# Antibody mutations against L-dopachrome isomerase

Target, L-dopachrome isomerase: MPQFIINTNVPKAEIPPNMMAEVSELVSKLVGKPETYVATHVLPDQLMTFGGTTGRCALCTLYCIGKIGQEENKRYTAALMEKINRELKIDVDRMYIYYVDQERANVGWNGTTFA

Starting Fv, each chain numbered sequentially: VH: QVQLQQSGPELVRPGVSVKISCKGSGYTFPNNQWHWVKQSHAKSLEWIGVFREHNGRTNYNQKFKGRATMTVDKSSSTAYMELARLTSEDSAIYYCARYEYDEPTDSLYVYWGQGTSVTVSS VL: DIVLTQSPASLAVSLGQRATISCRASESEDDYIELSINWFQQKPGQPPKLLISATDKLESGVPARFIGSGSGTDFSLNIHPVEEDDTAMYFCQQYDFFPATFGGGTKLEIK

In silico complex, binder last:
Amino acid sequence: MPQFIINTNVPKAEIPPNMMAEVSELVSKLVGKPETYVATHVLPDQLMTFGGTTGRCALCTLYCIGKIGQEENKRYTAALMEKINRELKIDVDRMYIYYVDQERANVGWNGTTFA
Amino acid sequence: QVQLQQSGPELVRPGVSVKISCKGSGYTFPNNQWHWVKQSHAKSLEWIGVFREHNGRTNYNQKFKGRATMTVDKSSSTAYMELARLTSEDSAIYYCARYEYDEPTDSLYVYWGQGTSVTVSS
Amino acid sequence: DIVLTQSPASLAVSLGQRATISCRASESEDDYIELSINWFQQKPGQPPKLLISATDKLESGVPARFIGSGSGTDFSLNIHPVEEDDTAMYFCQQYDFFPATFGGGTKLEIK
Repeated sequence: MPQFIINTNVPKAEIPPNMMAEVSELVSKLVGKPETYVATHVLPDQLMTFGGTTGRCALCTLYCIGKIGQEENKRYTAALMEKINRELKIDVDRMYIYYVDQERANVGWNGTTFA
Repeated sequence: QVQLQQSGPELVRPGVSVKISCKGSGYTFPNNQWHWVKQSHAKSLEWIGVFREHNGRTNYNQKFKGRATMTVDKSSSTAYMELARLTSEDSAIYYCARYEYDEPTDSLYVYWGQGTSVTVSS
Repeated sequence: DIVLTQSPASLAVSLGQRATISCRASESEDDYIELSINWFQQKPGQPPKLLISATDKLESGVPARFIGSGSGTDFSLNIHPVEEDDTAMYFCQQYDFFPATFGGGTKLEIK
């Protein structure tokens, strides 16, 4: 159950129409789980600063059951920041990506948990 | 139990098309990918493509692009693969396979059809 | 395309001994995606059967004497102890990159 969330001050009108579909496929490939379990969304138009300035920035979170770890997160960070930079024109030093390893029992889906 | 039943053997002349069916039953997981695989007489396995049920998107091996067409009829739980402009090099056994990932067990399940023999002769 | 090179192409092993099958992957164009390997067993007249997924995950109902391992571009399947019923073709597969690809196969015989 991967979930990737992008909070950004980029205006909604500037979000490329295919971006979230492409990010969904990328997340699936990065974590090695079927895209049918992947959820993505972008929250544009947010009131945000990074380093005390209001230039383009993003705060992102990747939730996943497993597949989170020191080396994996380095690969995810490189790939996801490259995609966001290309799509939203946000410099890679103006993003954070937080990684959250979820327990199966703490994720509900299809009327039950993944436990 | 997941079961995949493929259509019967085909003996055809060069230049024609063949359409192979693969009827599935007993599904246990909602995330299904239909794969098609060619096995030549040298025993080698060659991937033809994948059809993803959730969004209908496909990927084809470039060796088969323009000749292979994959479809799924969800109402009958049947996948199809049509291969056009057959030559003797297309004589092989063709398999369908369902790749099903189960998140609760973090496990991949792969179910294969029995195979469909295609013989192209002049 | 990711080329999987299996070795050896043919292997004869005494009953009760160890069989080792190698699968070496060509370098990918995308350094962000970690390659993983499925292993299939195919007996004469039958479709392939999944033994190992995700490089080292043993499938339900498969004997523990089948052990998958590896990372990066070098992967292996170990069978120890080999039994008479293990006579088959063995294929590695990746489907992390498209087109999905198989190794050329390894024929295992019990001598």

Every structure and outcome here is computed; none comes from measurement.

## VH D to E at position 106, VL D to N at position 30

This design ranks lower than the start, which is kept. VH D106 only grazes target R104, and VL D30 has no stable contact. Neither replacement can be placed reliably, so contacts cannot explain the result.

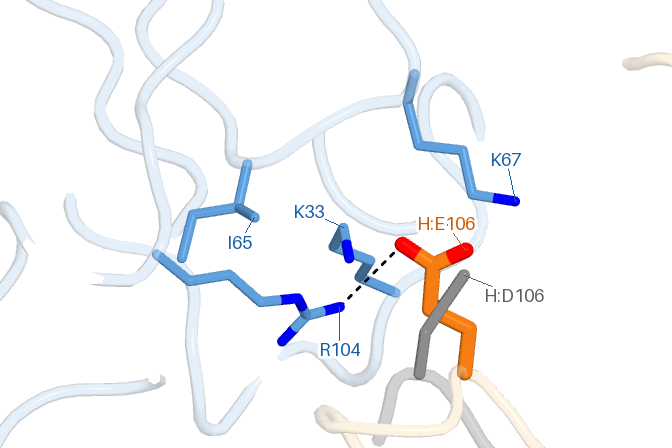
VH D (gray) to E (orange) at position 106, with target K33, K67 and R104 (blue). Only one of the repeated predictions is pictured each time, with dashes for its possible hydrogen bonds; the text follows the consensus of the predictions, so the two can differ.

## VH Y to W at position 101, VH D to E at position 106

The modelled interaction gets stronger, making this the best design so far. VH W101 still lies against target P34 and Y37 but loses tyrosine's hydrogen bond to K33. VH E106 forms salt bridges with target K33 and R104, plausibly because glutamate reaches farther than aspartate. Neither mutation can be credited alone.

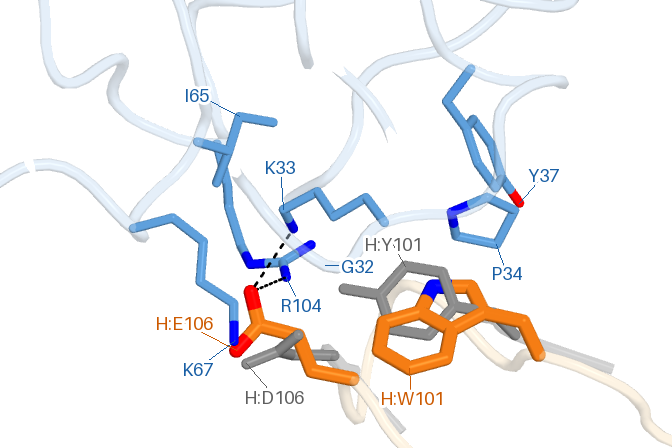
VH Y to W at position 101 and D to E at position 106, with target K33, P34 and R104.

## VH N to D at position 31, VH R to K at position 57

The pair is predicted to be helpful and is carried forward. Both old residues make only glancing contacts. VH D31 now rests on target P34 and T36 and hydrogen-bonds to T36, as does VH H54, while VH K57 forms a salt bridge with target E25. Either site could supply the gain.

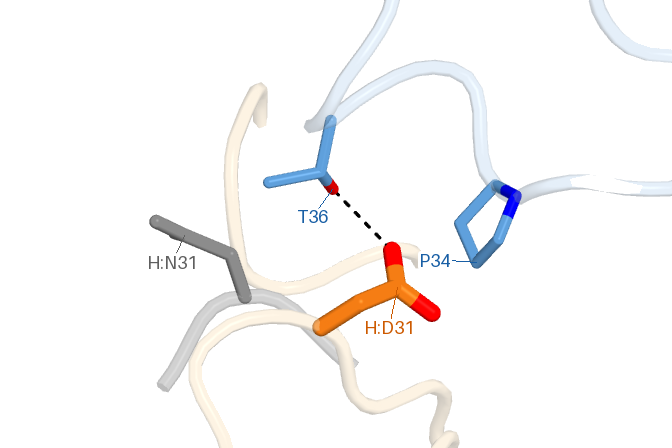
VH N to D at position 31, with target P34 and T36.

## VH E to L at position 103, VL E to K at position 34

This design falls far behind the best design so far in the prediction. Leucine cannot keep VH E103's salt bridges to target K33 and R104, and settles against T36, Y37 and W109. VL K34 turns a salt bridge with target R75 into a meeting of like charges. Lost charge pairing is the likely cause.

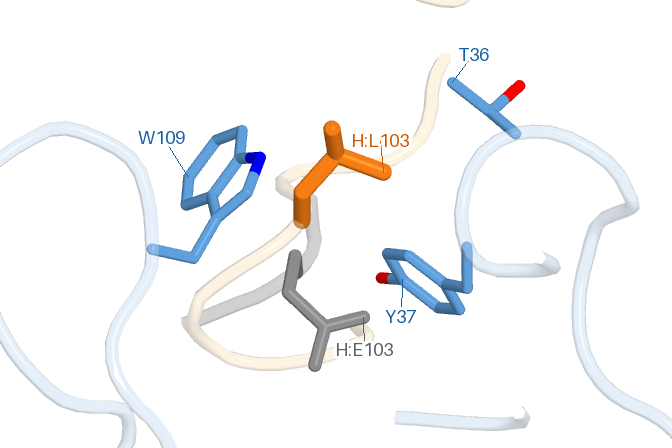
VH E to L at position 103, old binder overlaid on the new pose, with target T36, Y37 and W109.

## VH D to S at position 31, VH E to H at position 106

The result is a much poorer predicted binder. The mutations remove the carboxylates that engage target T36, K33 and R104. That may be the cost, but the new pose is too uncertain to tell.

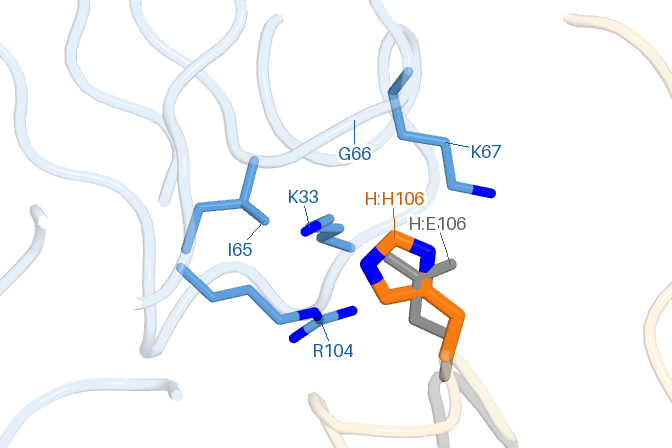
VH E to H at position 106, with target K33, K67 and R104.

## VH K to V at position 57, VL Y to G at position 32

The modelled interaction gets weaker. VH V57 gives up the salt bridge to target E25. VL Y32 covers target A78, A79 and E82 and makes a backbone hydrogen bond to R75, whereas glycine, lacking a side chain, only skims this helix. Either loss could matter.

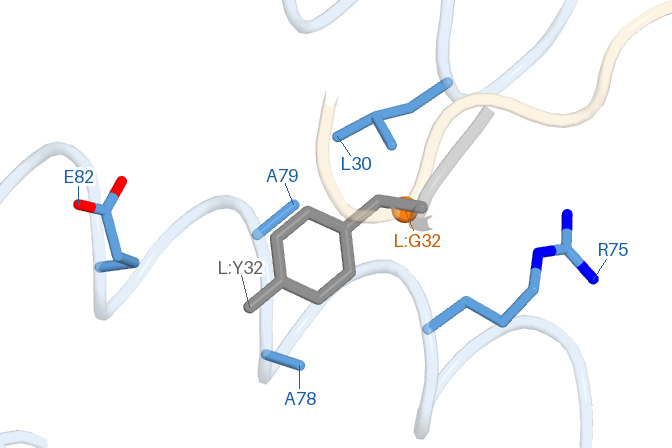
VL Y to G at position 32, with target R75, A78 and A79.

## VL Y to K at position 32, VL I to L at position 33

This design ranks lower. VL K32 gains a salt bridge to target E82 but loses the backbone hydrogen bond to R75, and VL L33 trades target K29 for L26. VL D30 also ends up near target E82, where repulsion may offset the new bridge.

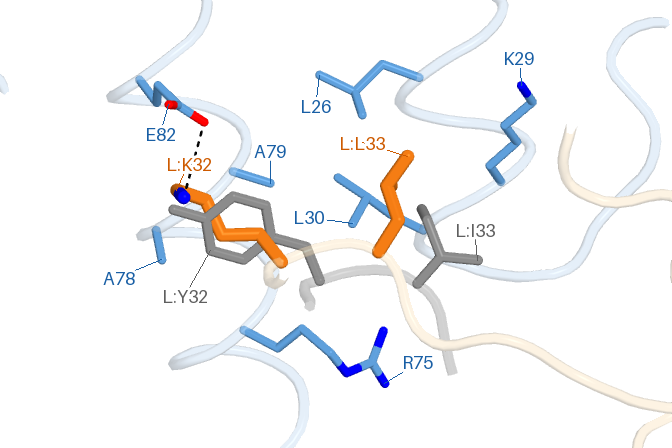
VL Y to K at position 32 and I to L at position 33, with target L26, R75 and E82.

## VH P to Y at position 104, VL P to T at position 99

The design comes out far ahead in the prediction and becomes the best design so far. VH P104 merely brushes target R104; tyrosine lies against target F114 and hydrogen-bonds to the T113 backbone. VL position 99 makes no lasting contact before or after, yet nearby VL D96 gains a salt bridge to target K29 and VL F97 reaches target G32. VH R52 also pairs with target E35. Removing the prolines may let both loops settle, but their contributions cannot be separated.

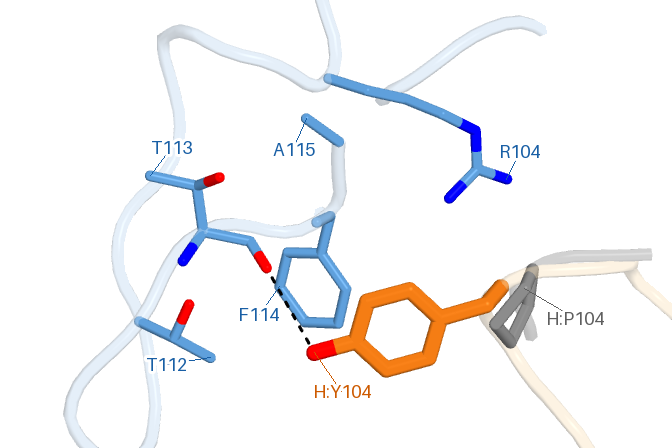
VH P to Y at position 104, with target T113 and F114.

## VL Y to F at position 32, VL F to D at position 98

Together these are predicted to be harmful. VL F32 preserves tyrosine's contacts. VL D98 forms a salt bridge with target K29 but abandons the ring's packing against E25, S28 and E35, suggesting that broad coverage is worth more here than a charge pair.

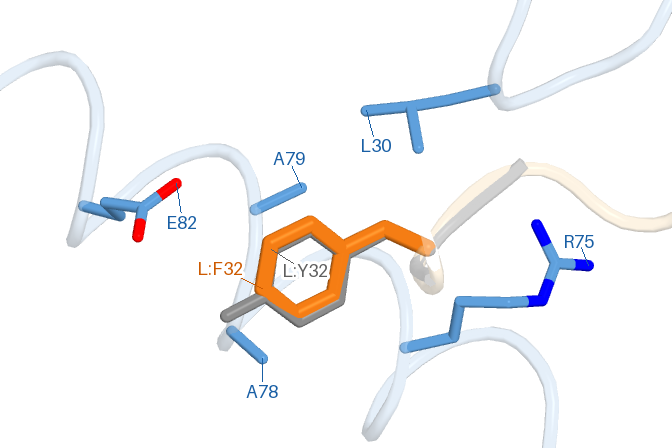
VL Y to F at position 32, with target R75, A78 and A79.

## VH P to W at position 30, VH Y to R at position 104

This design ranks about level and is not adopted. VH W30 meets target W109, as proline does. VH R104 loses tyrosine's contacts with target T113 and F114, perhaps compensating through a hydrogen bond to the A115 backbone.

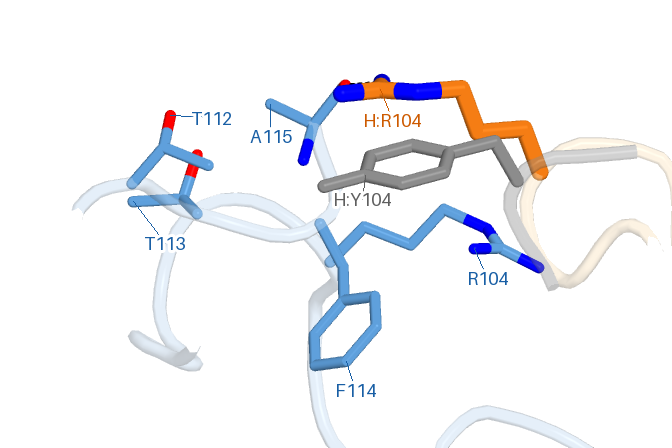
VH Y to R at position 104, with target T113, F114 and A115.

## VH R to L at position 52, VH W to Y at position 101

The mutations are predicted to be harmless but are not kept. Either ring at VH position 101 sits against target P34. VH L52 loses the salt bridge to target E35, possibly offset by VH H54 moving its hydrogen bond from target T36 to E35.

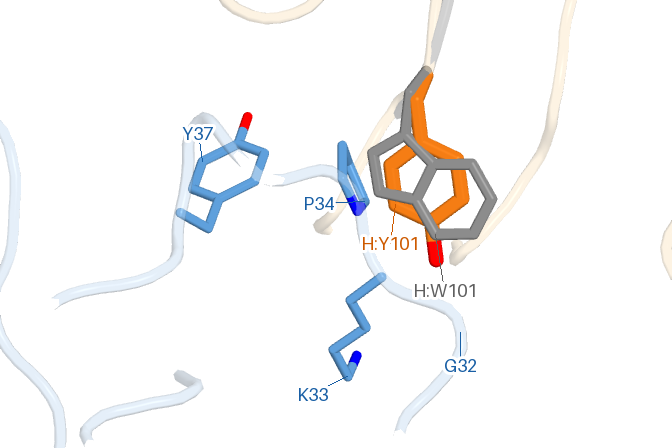
VH W to Y at position 101, with target P34 and Y37.

## VL D to E at position 31, VL E to A at position 34

The prediction hardly moves, and the best design so far stands. Neither acid at VL position 31 engages the target consistently. VL A34 gives up the salt bridge to target R75, which therefore looks dispensable.

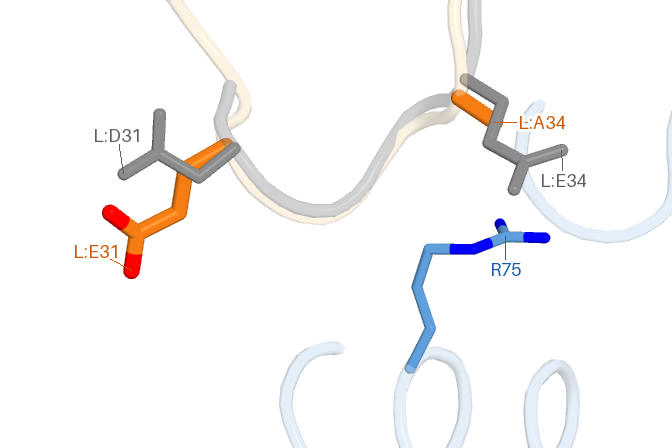
VL E to A at position 34 and D to E at position 31, with target R75.

## VL E to L at position 34, VL F to R at position 98

This is a poorer predicted binder. VL L34 touches target R75 without a salt bridge. VL R98 pairs with target E25, but covers less surface and brings positive charge near K29; VH R52 also loses its bridge to target E35. Since VL position 34 tolerates alanine, the arginine is the likelier cause.

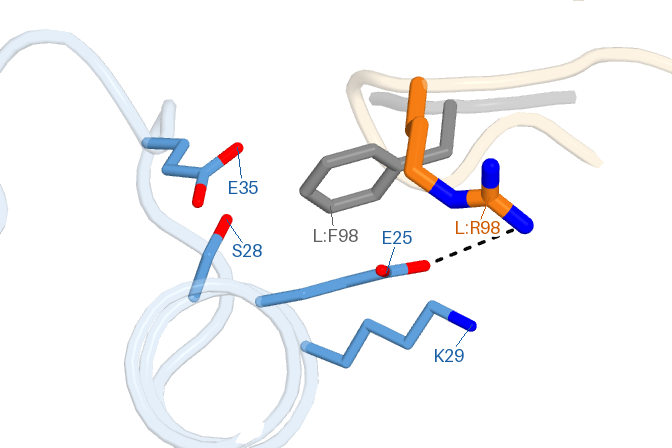
VL F to R at position 98, with target E25 and K29.

## VH T to I at position 58, VL F to G at position 97

The modelled interaction is about unchanged, and neither mutation is retained. VH position 58 has no steady partner either way. Glycine removes VL F97's packing against target G32, K33 and P34; that packing may be minor, or balanced by new contacts between VH H54 and target E35.

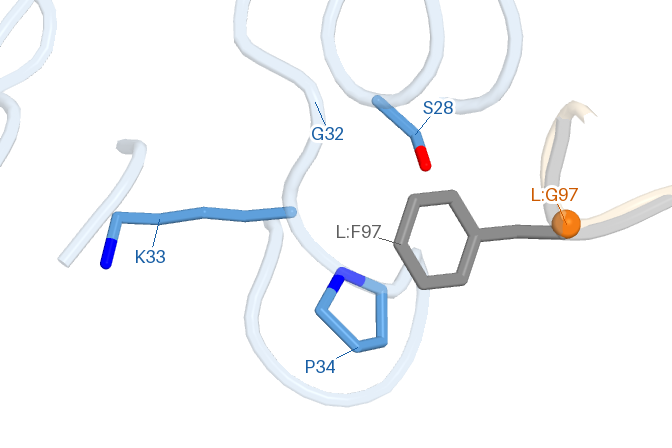
VL F to G at position 97, with target G32, K33 and P34.

## VH D to W at position 31, VL I to V at position 33

This design comes out behind in the prediction. VL V33 keeps contact with target K29, and VH W31 still covers target P34 and T36. However, VH positions 31 and 54 both lose their hydrogen bonds to target T36, which new polar contacts with target E25 and E35 apparently fail to replace.

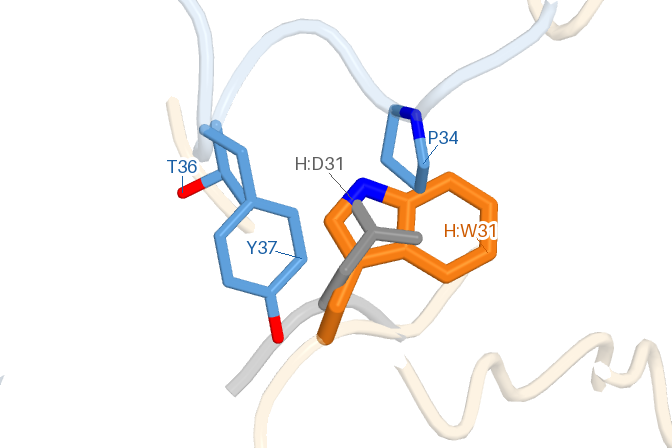
VH D to W at position 31, with target P34 and T36.

## VH Y to M at position 104, VL D to Y at position 96

The modelled interaction gets much weaker. VH M104 touches target F114 and A115 but lacks a donor for the backbone hydrogen bond. VL Y96 meets target K29 without a salt bridge, and VL F98 slips off target S28 and E35. Packing alone seems a poor substitute for these polar links.

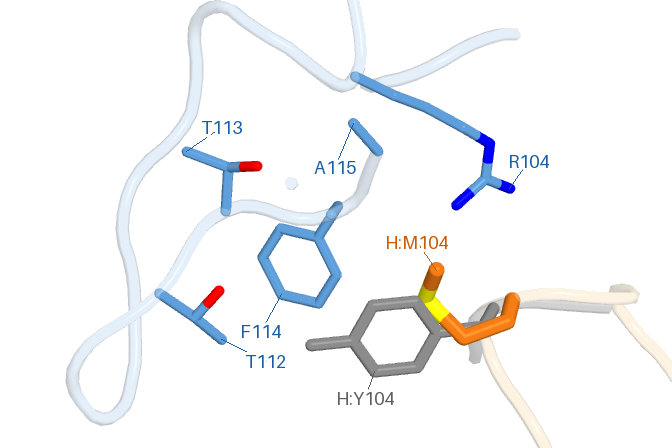
VH Y to M at position 104, with target T113, F114 and A115.

## VL E to A at position 34, VL L to I at position 35

The pair is predicted to be harmless and is not adopted. Alanine again removes the salt bridge to target R75 at no apparent cost, and neither residue at VL position 35 holds a contact.

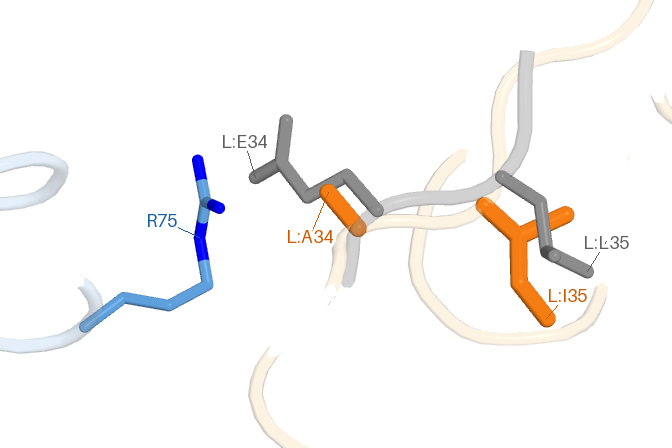
VL E to A at position 34 and L to I at position 35, with target R75.

## The overall best design

The best design ranks far higher than the start and has a confidently modelled interface. Its new residues are VH D31, K57, W101, Y104 and E106, and VL T99.

Sequence: VH: QVQLQQSGPELVRPGVSVKISCKGSGYTFPDNQWHWVKQSHAKSLEWIGVFREHNGKTNYNQKFKGRATMTVDKSSSTAYMELARLTSEDSAIYYCARYEWDEYTESLYVYWGQGTSVTVSS VL: DIVLTQSPASLAVSLGQRATISCRASESEDDYIELSINWFQQKPGQPPKLLISATDKLESGVPARFIGSGSGTDFSLNIHPVEEDDTAMYFCQQYDFFTATFGGGTKLEIK

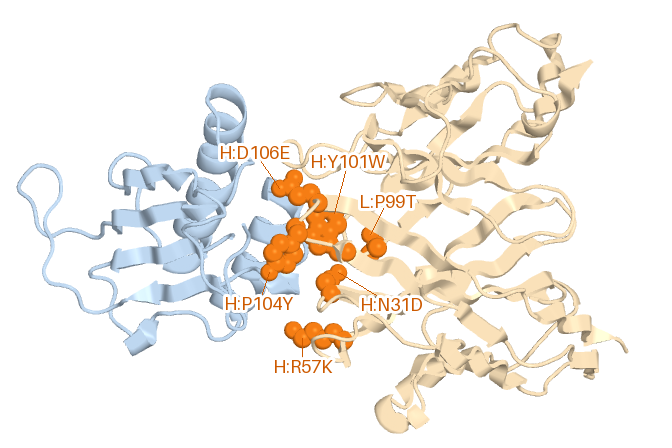
The final complex, with the target pale blue, the binder pale orange and mutated side chains as orange spheres.

## What the predictions favor

Because mutations come in pairs, these preferences are inferences. The predictions favor glutamates at VH positions 103 and 106, facing the target's basic patch of K33, K67 and R104. They also favor aspartate at VH position 31 for target T36, and at VL position 96 for target K29. VH position 104 suits a long hydrogen-bond donor, tyrosine or arginine, that reaches the target's C-terminal backbone.

Aromatic rings suit VL position 32 against target A78 and A79, VL position 98 across target E25, S28, K29 and E35, and VH position 101 on target P34. The contacts of VH R52, VL E34 and VL F97 appear more expendable.

The predictions disfavor replacing the key polar groups with hydrophobic bulk, putting like charges together, and trading the rings at VL positions 32 and 98 for a salt bridge.